# Changing a nanobody against a Pleomorphomonas DUF3861 protein

The target is a DUF3861 domain-containing protein from Pleomorphomonas, possibly a single domain of it: MPNAKENILAKHRFRVTVDAVPEAAERPLSFEFDSHDDLIALADRLGKTGDDDLLFLVGLKLFGEALLARRDDPLFKDFRPHFGELMKAIKGRRD

The starting nanobody, numbered sequentially along its chain: QVQLQESGGGLVQPGGSLRLSCAASGTSVDIFAMGWYRQAPGKERELVASIGEFGTTEYAESVEGRFTISRDNVKNTLYLQMNSLKPEDTAMYYCRDFGSGSWGQGTQVTVSS

This is the structural model for those sequences.
Amino acid sequence: MPNAKENILAKHRFRVTVDAVPEAAERPLSFEFDSHDDLIALADRLGKTGDDDLLFLVGLKLFGEALLARRDDPLFKDFRPHFGELMKAIKGRRD
Amino acid sequence: QVQLQESGGGLVQPGGSLRLSCAASGTSVDIFAMGWYRQAPGKERELVASIGEFGTTEYAESVEGRFTISRDNVKNTLYLQMNSLKPEDTAMYYCRDFGSGSWGQGTQVTVSS
């Protein structure tokens, strides 16, 4: 398999754990991923501390990284430009 | 269709500087991560600098402190400022949009006395 370092320099690698509340799951989900941004530093810089803000930011970053990993997946072939338009809107930019 | 066009390469003496440009169309330079790669003769193409969609920059150890990746959202252009150039930096340099996987055609950088 290709070395992950060939596509990302000086990795920002994170662990995601999804567990149930109020009762912990027997088998919570856990996975690691590489990110092109430092997600924790980004959250701090943007002042995101509440659950709704973190849900959006973390969800956005996870999905964005998944889109890059799946760039050849025909499921997303026609969608990717729309994600780009969402990113522009989030950044307050116009075409 | 994402299109990327590099420019700014050339012949330079050791210790010199160059700024590479990558003009983009069909995408914005700040909505997906992007990177600069280089390929020297007989070697594999290697990633030397990247910038995340939220601005995090990363560099290969061999260029850390000498190269700076940046972008201009108005001109829709990705840059690589290369300072303190060494003969081992001689290579064809390519930009890549990680969202589409697209490559530019490359611009040659040659560092020799």

All structures and binding effects described here are computer predictions, not measurements.

## Step 1: D30G

The binder's D30, in CDR1, forms a salt bridge and a backbone hydrogen bond with target K91. What happens if it becomes glycine?

The design is predicted to bind far worse, with no reliable placement on the target. Glycine removes the negative charge and makes the loop more flexible, and either could be responsible. The starting nanobody remains the parent sequence.

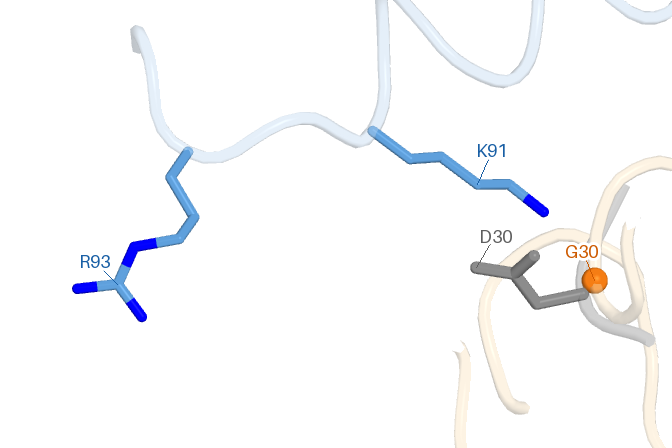
D30G beside target K91 and R93, with the old side chain in gray, the new one in orange and target residues in blue. Only one of the repeated predictions is pictured each time, with dashes for its possible hydrogen bonds; the description keeps to bonds found in a majority of the models.

## Step 2: Y59M

Y59, in the binder's CDR2, only grazes target L9. How does methionine fare here?

The modelled interface improves, and Y59M enters the parent sequence. M59 makes a backbone hydrogen bond to target K11. Because this bond does not involve the new side chain, the benefit may be indirect, perhaps a small shift of the backbone.

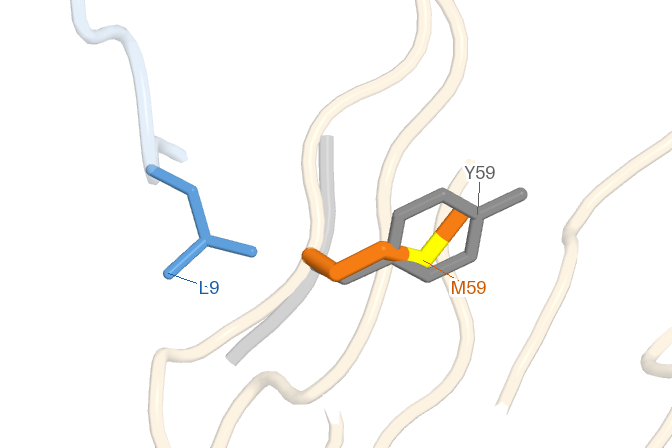
Y59M near target L9.

## Step 3: F98H

In CDR3, the binder's F98 rests against target N7, H36 and L68, and its backbone hydrogen-bonds to target R71. Can histidine take its place?

Predicted binding is far worse, so F98 stays. No convincing complex emerges. Histidine keeps a ring but is much more polar, which probably suits the hydrophobic surface of target L68 poorly.

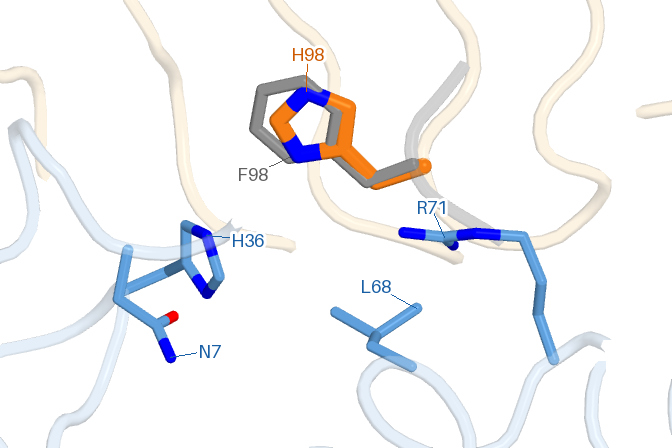
F98H with target N7, H36, L68 and R71.

## Step 4: R96K

The binder's R96, also in CDR3, lies near the like charge of target R71. What does a swap to lysine do?

The modelled interface deteriorates, and the change is dropped. K96 hydrogen-bonds to target N7 but still places a positive charge near target R71. These contacts do not explain the decline.

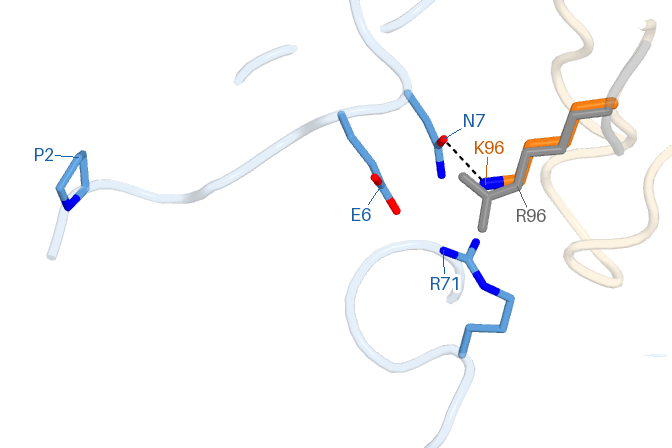
R96K with target P2, E6, N7 and R71.

## Step 5: S50N

S50, in the binder's CDR2, makes only marginal contact with target L9. What follows from the larger asparagine?

This design is predicted to bind better and becomes the parent sequence. N50 lies against target L9 and H36 and hydrogen-bonds to the L9 backbone, while binder F54 gains contact with target K61. The amide seems to span a gap that serine leaves open, offering the target backbone a polar partner.

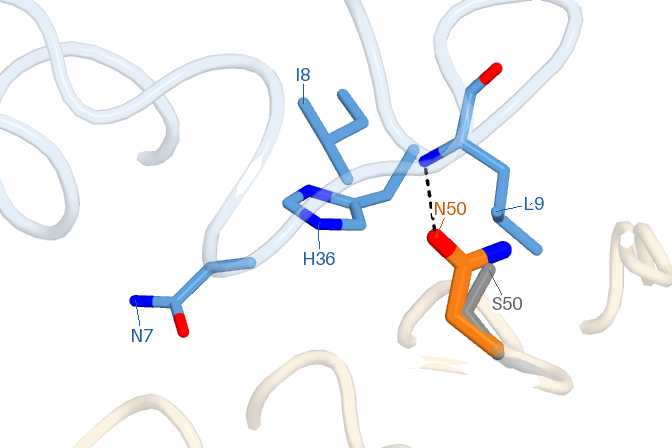
S50N with target N7, I8, L9 and H36.

## Step 6: N50I

The binder's N50 now both touches target L9 and H36 and bonds to the L9 backbone. How does isoleucine, similar in size but nonpolar, compare?

The modelled interface deteriorates sharply, so N50 is kept. I50 touches the same residues but lacks the hydrogen bond. Binder A33, Y37 and L47 also lose contacts with target H36, E6 and N7, respectively, although binder E58 gains a salt bridge to target K11. A branched, nonpolar side chain apparently fits this polar spot badly.

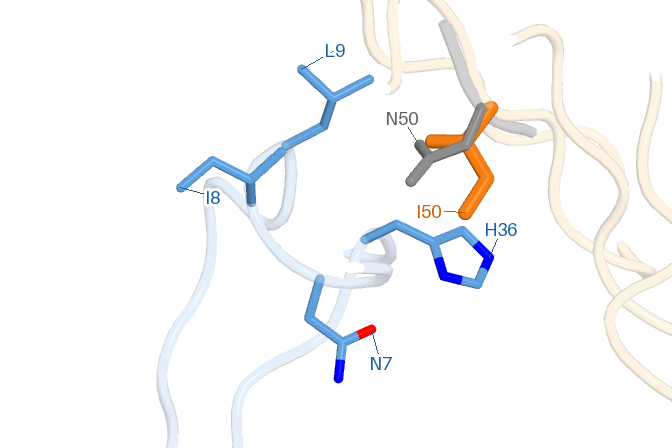
N50I with target N7, I8, L9 and H36.

## Step 7: G99Y

The binder's G99, in CDR3, brushes target L68, R71 and R80. What is the effect of putting tyrosine there?

The variant is predicted to bind worse and is set aside. Y99 contacts target L67, L68, R80 and F83 and hydrogen-bonds to R80, and new backbone bonds appear elsewhere. However, binder D30 loses its salt bridge to target K91, while binder I31 and F32 lose contact with target G84 and L68. The added bulk may displace CDR1.

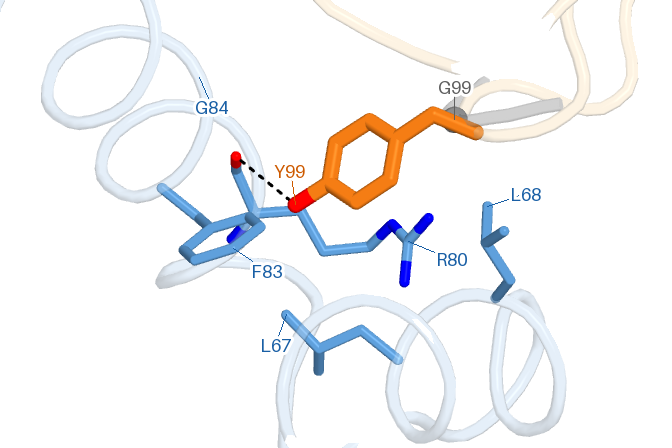
G99Y with target L67, L68, R80, F83 and G84.

## Step 8: N50S, E53W and T56S

In the binder's CDR2, N50 contacts target L9 and H36. E53 forms a salt bridge with target K61, touches M87 and sits near the like charges of D37 and E65. T56 touches target H12 and hydrogen-bonds to D37 and D38. What happens when all three change?

Predicted binding falls steeply, no dependable pose is found, and the parent sequence stands. N50S undoes an earlier gain, and E53W trades a salt bridge for a bulky ring. Both are plausible causes, but this step cannot separate the changes.

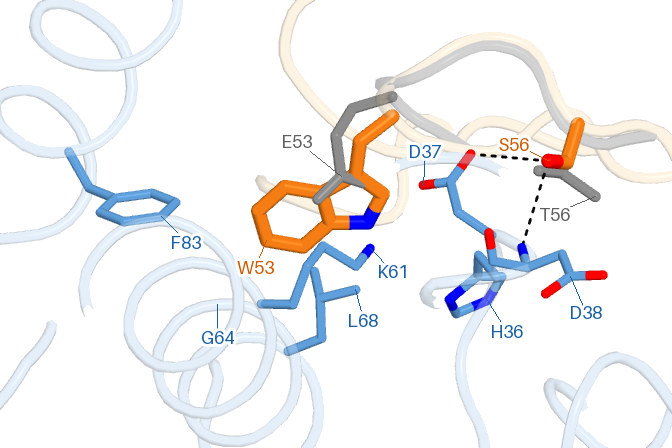
E53W and T56S with target residues including H36, D37, D38 and K61.

## Step 9: F32Y, T56S and F98L

The binder's F32, in CDR1, sits against target L68, R80, F83 and G84. Its T56 bonds to target D37 and D38, and its F98 meets target N7, H36 and L68. How does this combination fare?

The modelled interface improves, and all three changes join the parent sequence. Y32 keeps most of the ring's contacts and adds hydrogen bonds to the backbone of target R80 and G84. S56 and L98 preserve their predecessors' contacts, while binder N50 shifts its hydrogen bond from the backbone of target L9 to that of N7. The tyrosine hydroxyl is an appealing explanation, but its contribution is not isolated.

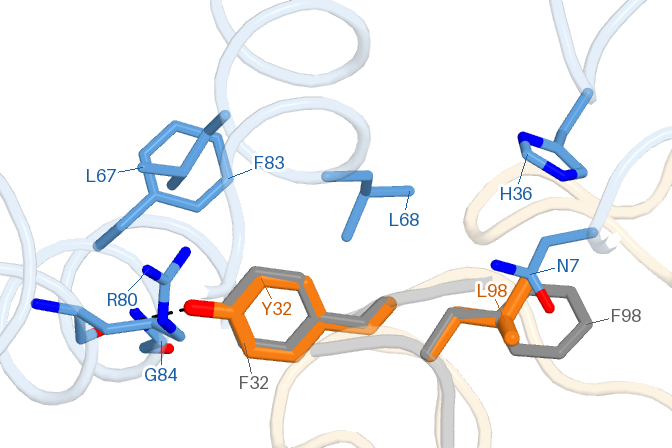
F32Y and F98L with target residues including H36, L68, R80, F83 and G84.

## Step 10: I31P, N50Y and E58D

The binder's I31, in CDR1, leans on target G84, M87 and K88. In CDR2, N50 hydrogen-bonds to target N7 and H36, and E58 bonds to the backbone of target L9 and K11. What comes of changing them together?

The result is predicted to bind far worse, lacks a credible pose and is discarded. Proline could distort CDR1, tyrosine could crowd its site, and aspartate could fall short of the target backbone. Which matters most is unresolved.

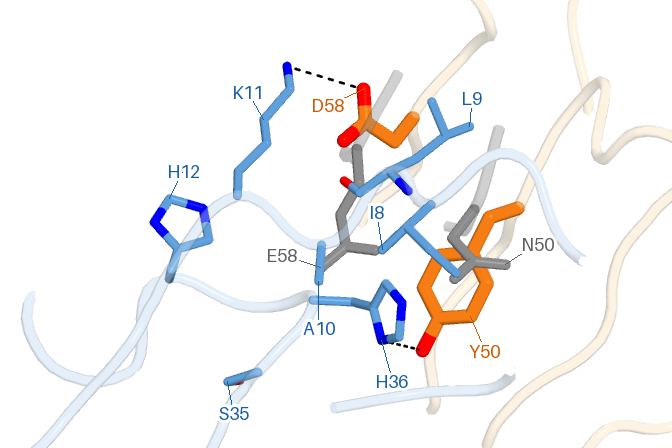
E58D and N50Y with target residues including L9, K11, H12 and H36.

## Step 11: N50E

The binder's N50 bonds to target H36 and the N7 backbone. How does glutamate behave in its place?

The modelled interface deteriorates, leaving the parent sequence unchanged. E50 instead touches target I8 and L9 and bonds to the L9 backbone. Binder E58 loses its hold on target L9, though it gains a bond to H12. The longer, charged side chain may compete with E58 for the same stretch of target.

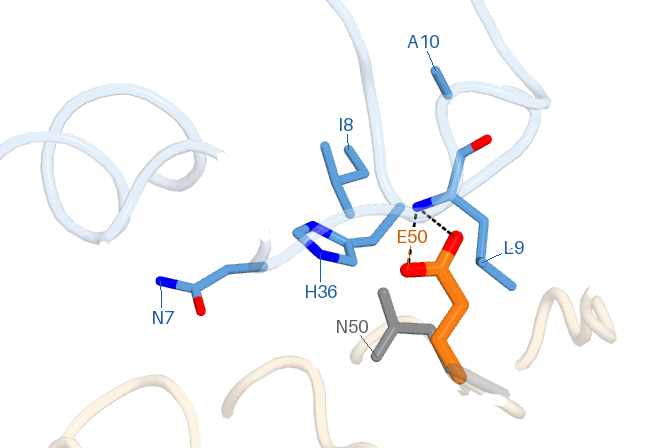
N50E with target N7, I8, L9, A10 and H36.

## Step 12: G99M

The binder's G99 still only skims target L68, R71 and R80. What about methionine, which is more flexible than tyrosine?

It too is predicted to bind worse, and glycine stays. M99 reaches target L67, L68 and R80, but binder D30 again loses its salt bridge to target K91, and binder Y32 loses contact with target L68. The repeated pattern suggests that filling this space comes at CDR1's expense.

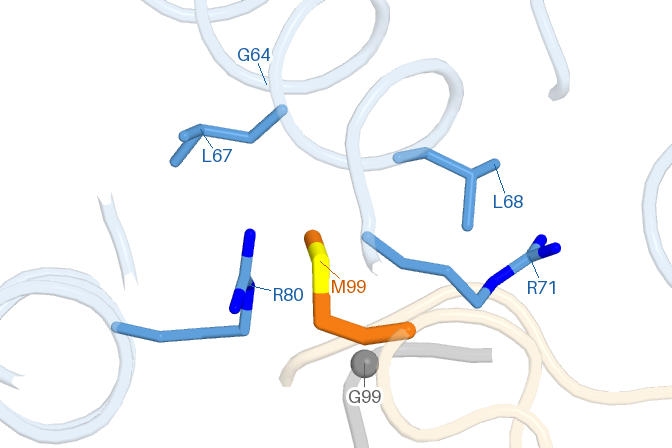
G99M with target G64, L67, L68, R71 and R80.

## Step 13: I31S

The binder's I31 covers target G84, M87 and K88 on a helix. What does a small polar residue do here?

With serine, the modelled interface deteriorates, so I31 is retained. S31 touches target G84 and bonds to its backbone but no longer reaches M87 or K88, and binder Y32 loses its packing against G84. The new bond probably cannot repay the lost hydrophobic contact.

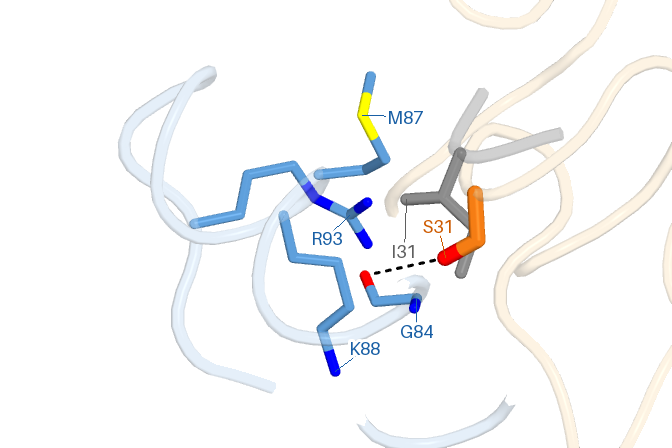
I31S with target G84, M87, K88 and R93.

## Step 14: S28Q, D30W and E53Q

The binder's S28, in CDR1, has only slight contact with target K88 and R93. Its D30 forms salt bridges with target K91 and R93, and its E53 with target K61. What is the effect of replacing all three?

Predicted binding is much worse, with no trustworthy arrangement of the complex, and none is kept. Removing the acidic partners of these basic target residues is a likely cause, though tryptophan's bulk or S28Q could contribute.

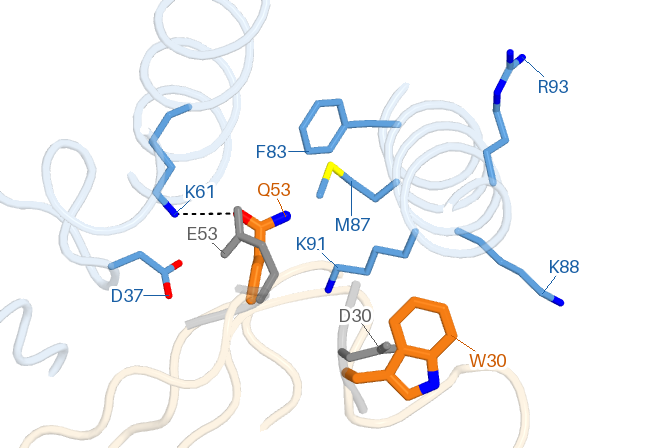
E53Q and D30W with target residues including D37, K61, K91 and R93.

## Step 15: G101R

G101, in the binder's CDR3, sits at the edge of contact with target R71. How does arginine fare?

The design is predicted to bind far worse and is not carried forward. It has no convincing pose, so the reason is uncertain. Arginine may repel target R71, or the loop may need glycine's flexibility.

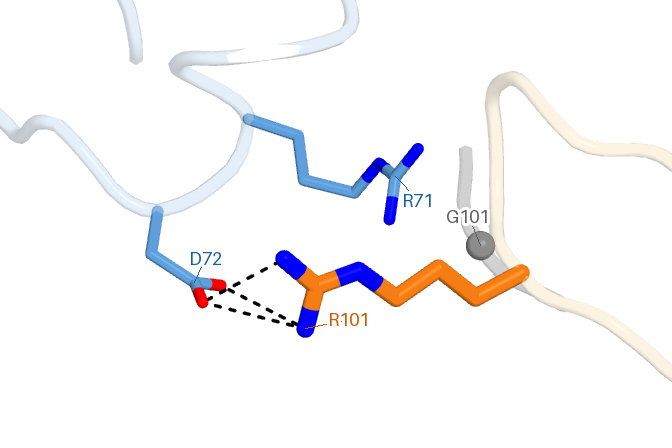
G101R near target R71 and D72.

## Step 16: F54L, T57A and S100D

In CDR2, the binder's F54 nestles among target D37, L42, L60, K61, M87 and K91, and the T57 backbone bonds to target H12. In CDR3, S100 grazes target R71. What do these changes do together?

The modelled interface deteriorates severely, no reliable pose remains, and the parent sequence is kept. Leucine may underfill the space occupied by the phenylalanine ring, but the other changes cannot be ruled out.

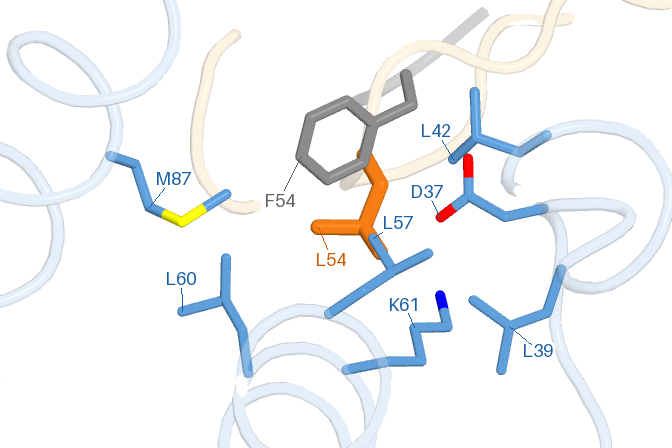
F54L with target residues including L42, L60, K61 and M87.

## What the predictions favor

The best design comes from step 9 and carries F32Y, S50N, T56S, Y59M and F98L. It is predicted to bind far better than the starting nanobody, with moderate confidence in the modelled interface.

Its sequence is: QVQLQESGGGLVQPGGSLRLSCAASGTSVDIYAMGWYRQAPGKERELVANIGEFGSTEMAESVEGRFTISRDNVKNTLYLQMNSLKPEDTAMYYCRDLGSGSWGQGTQVTVSS

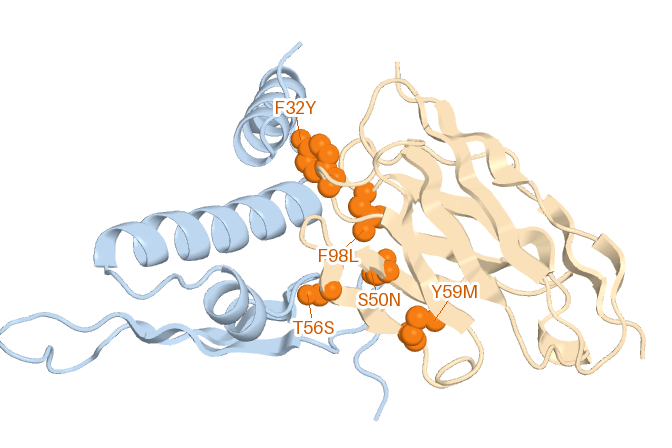
The final complex, with the target in pale blue, the binder in pale orange and side chains that differ from the start as orange spheres.

Against the target's helices, the predictions favor hydrophobic binder side chains: I31 on M87, an aromatic residue at 32 on L68 and F83, F54 by L42 and L60, and leucine or phenylalanine at 98 on L68. Acidic binder residues D30 and E53 pair with target K91, R93 and K61, although E53 and F54 are tested only in combinations.

Along the target's loops, the predictions favor polar partners: asparagine at binder position 50 for N7 and H36, serine or threonine at 56 for D37 and D38, and glutamate at 58 for the L9 and K11 backbone. They also prefer methionine to tyrosine at 59, and arginine to lysine at 96.

In the binder, they argue against glycine at 30, serine at 31, isoleucine or glutamate at 50, histidine at 98, bulk at 99 and arginine at 101. New contacts tend not to pay when they cost the binder its existing hold on the target helix around M87 and K91.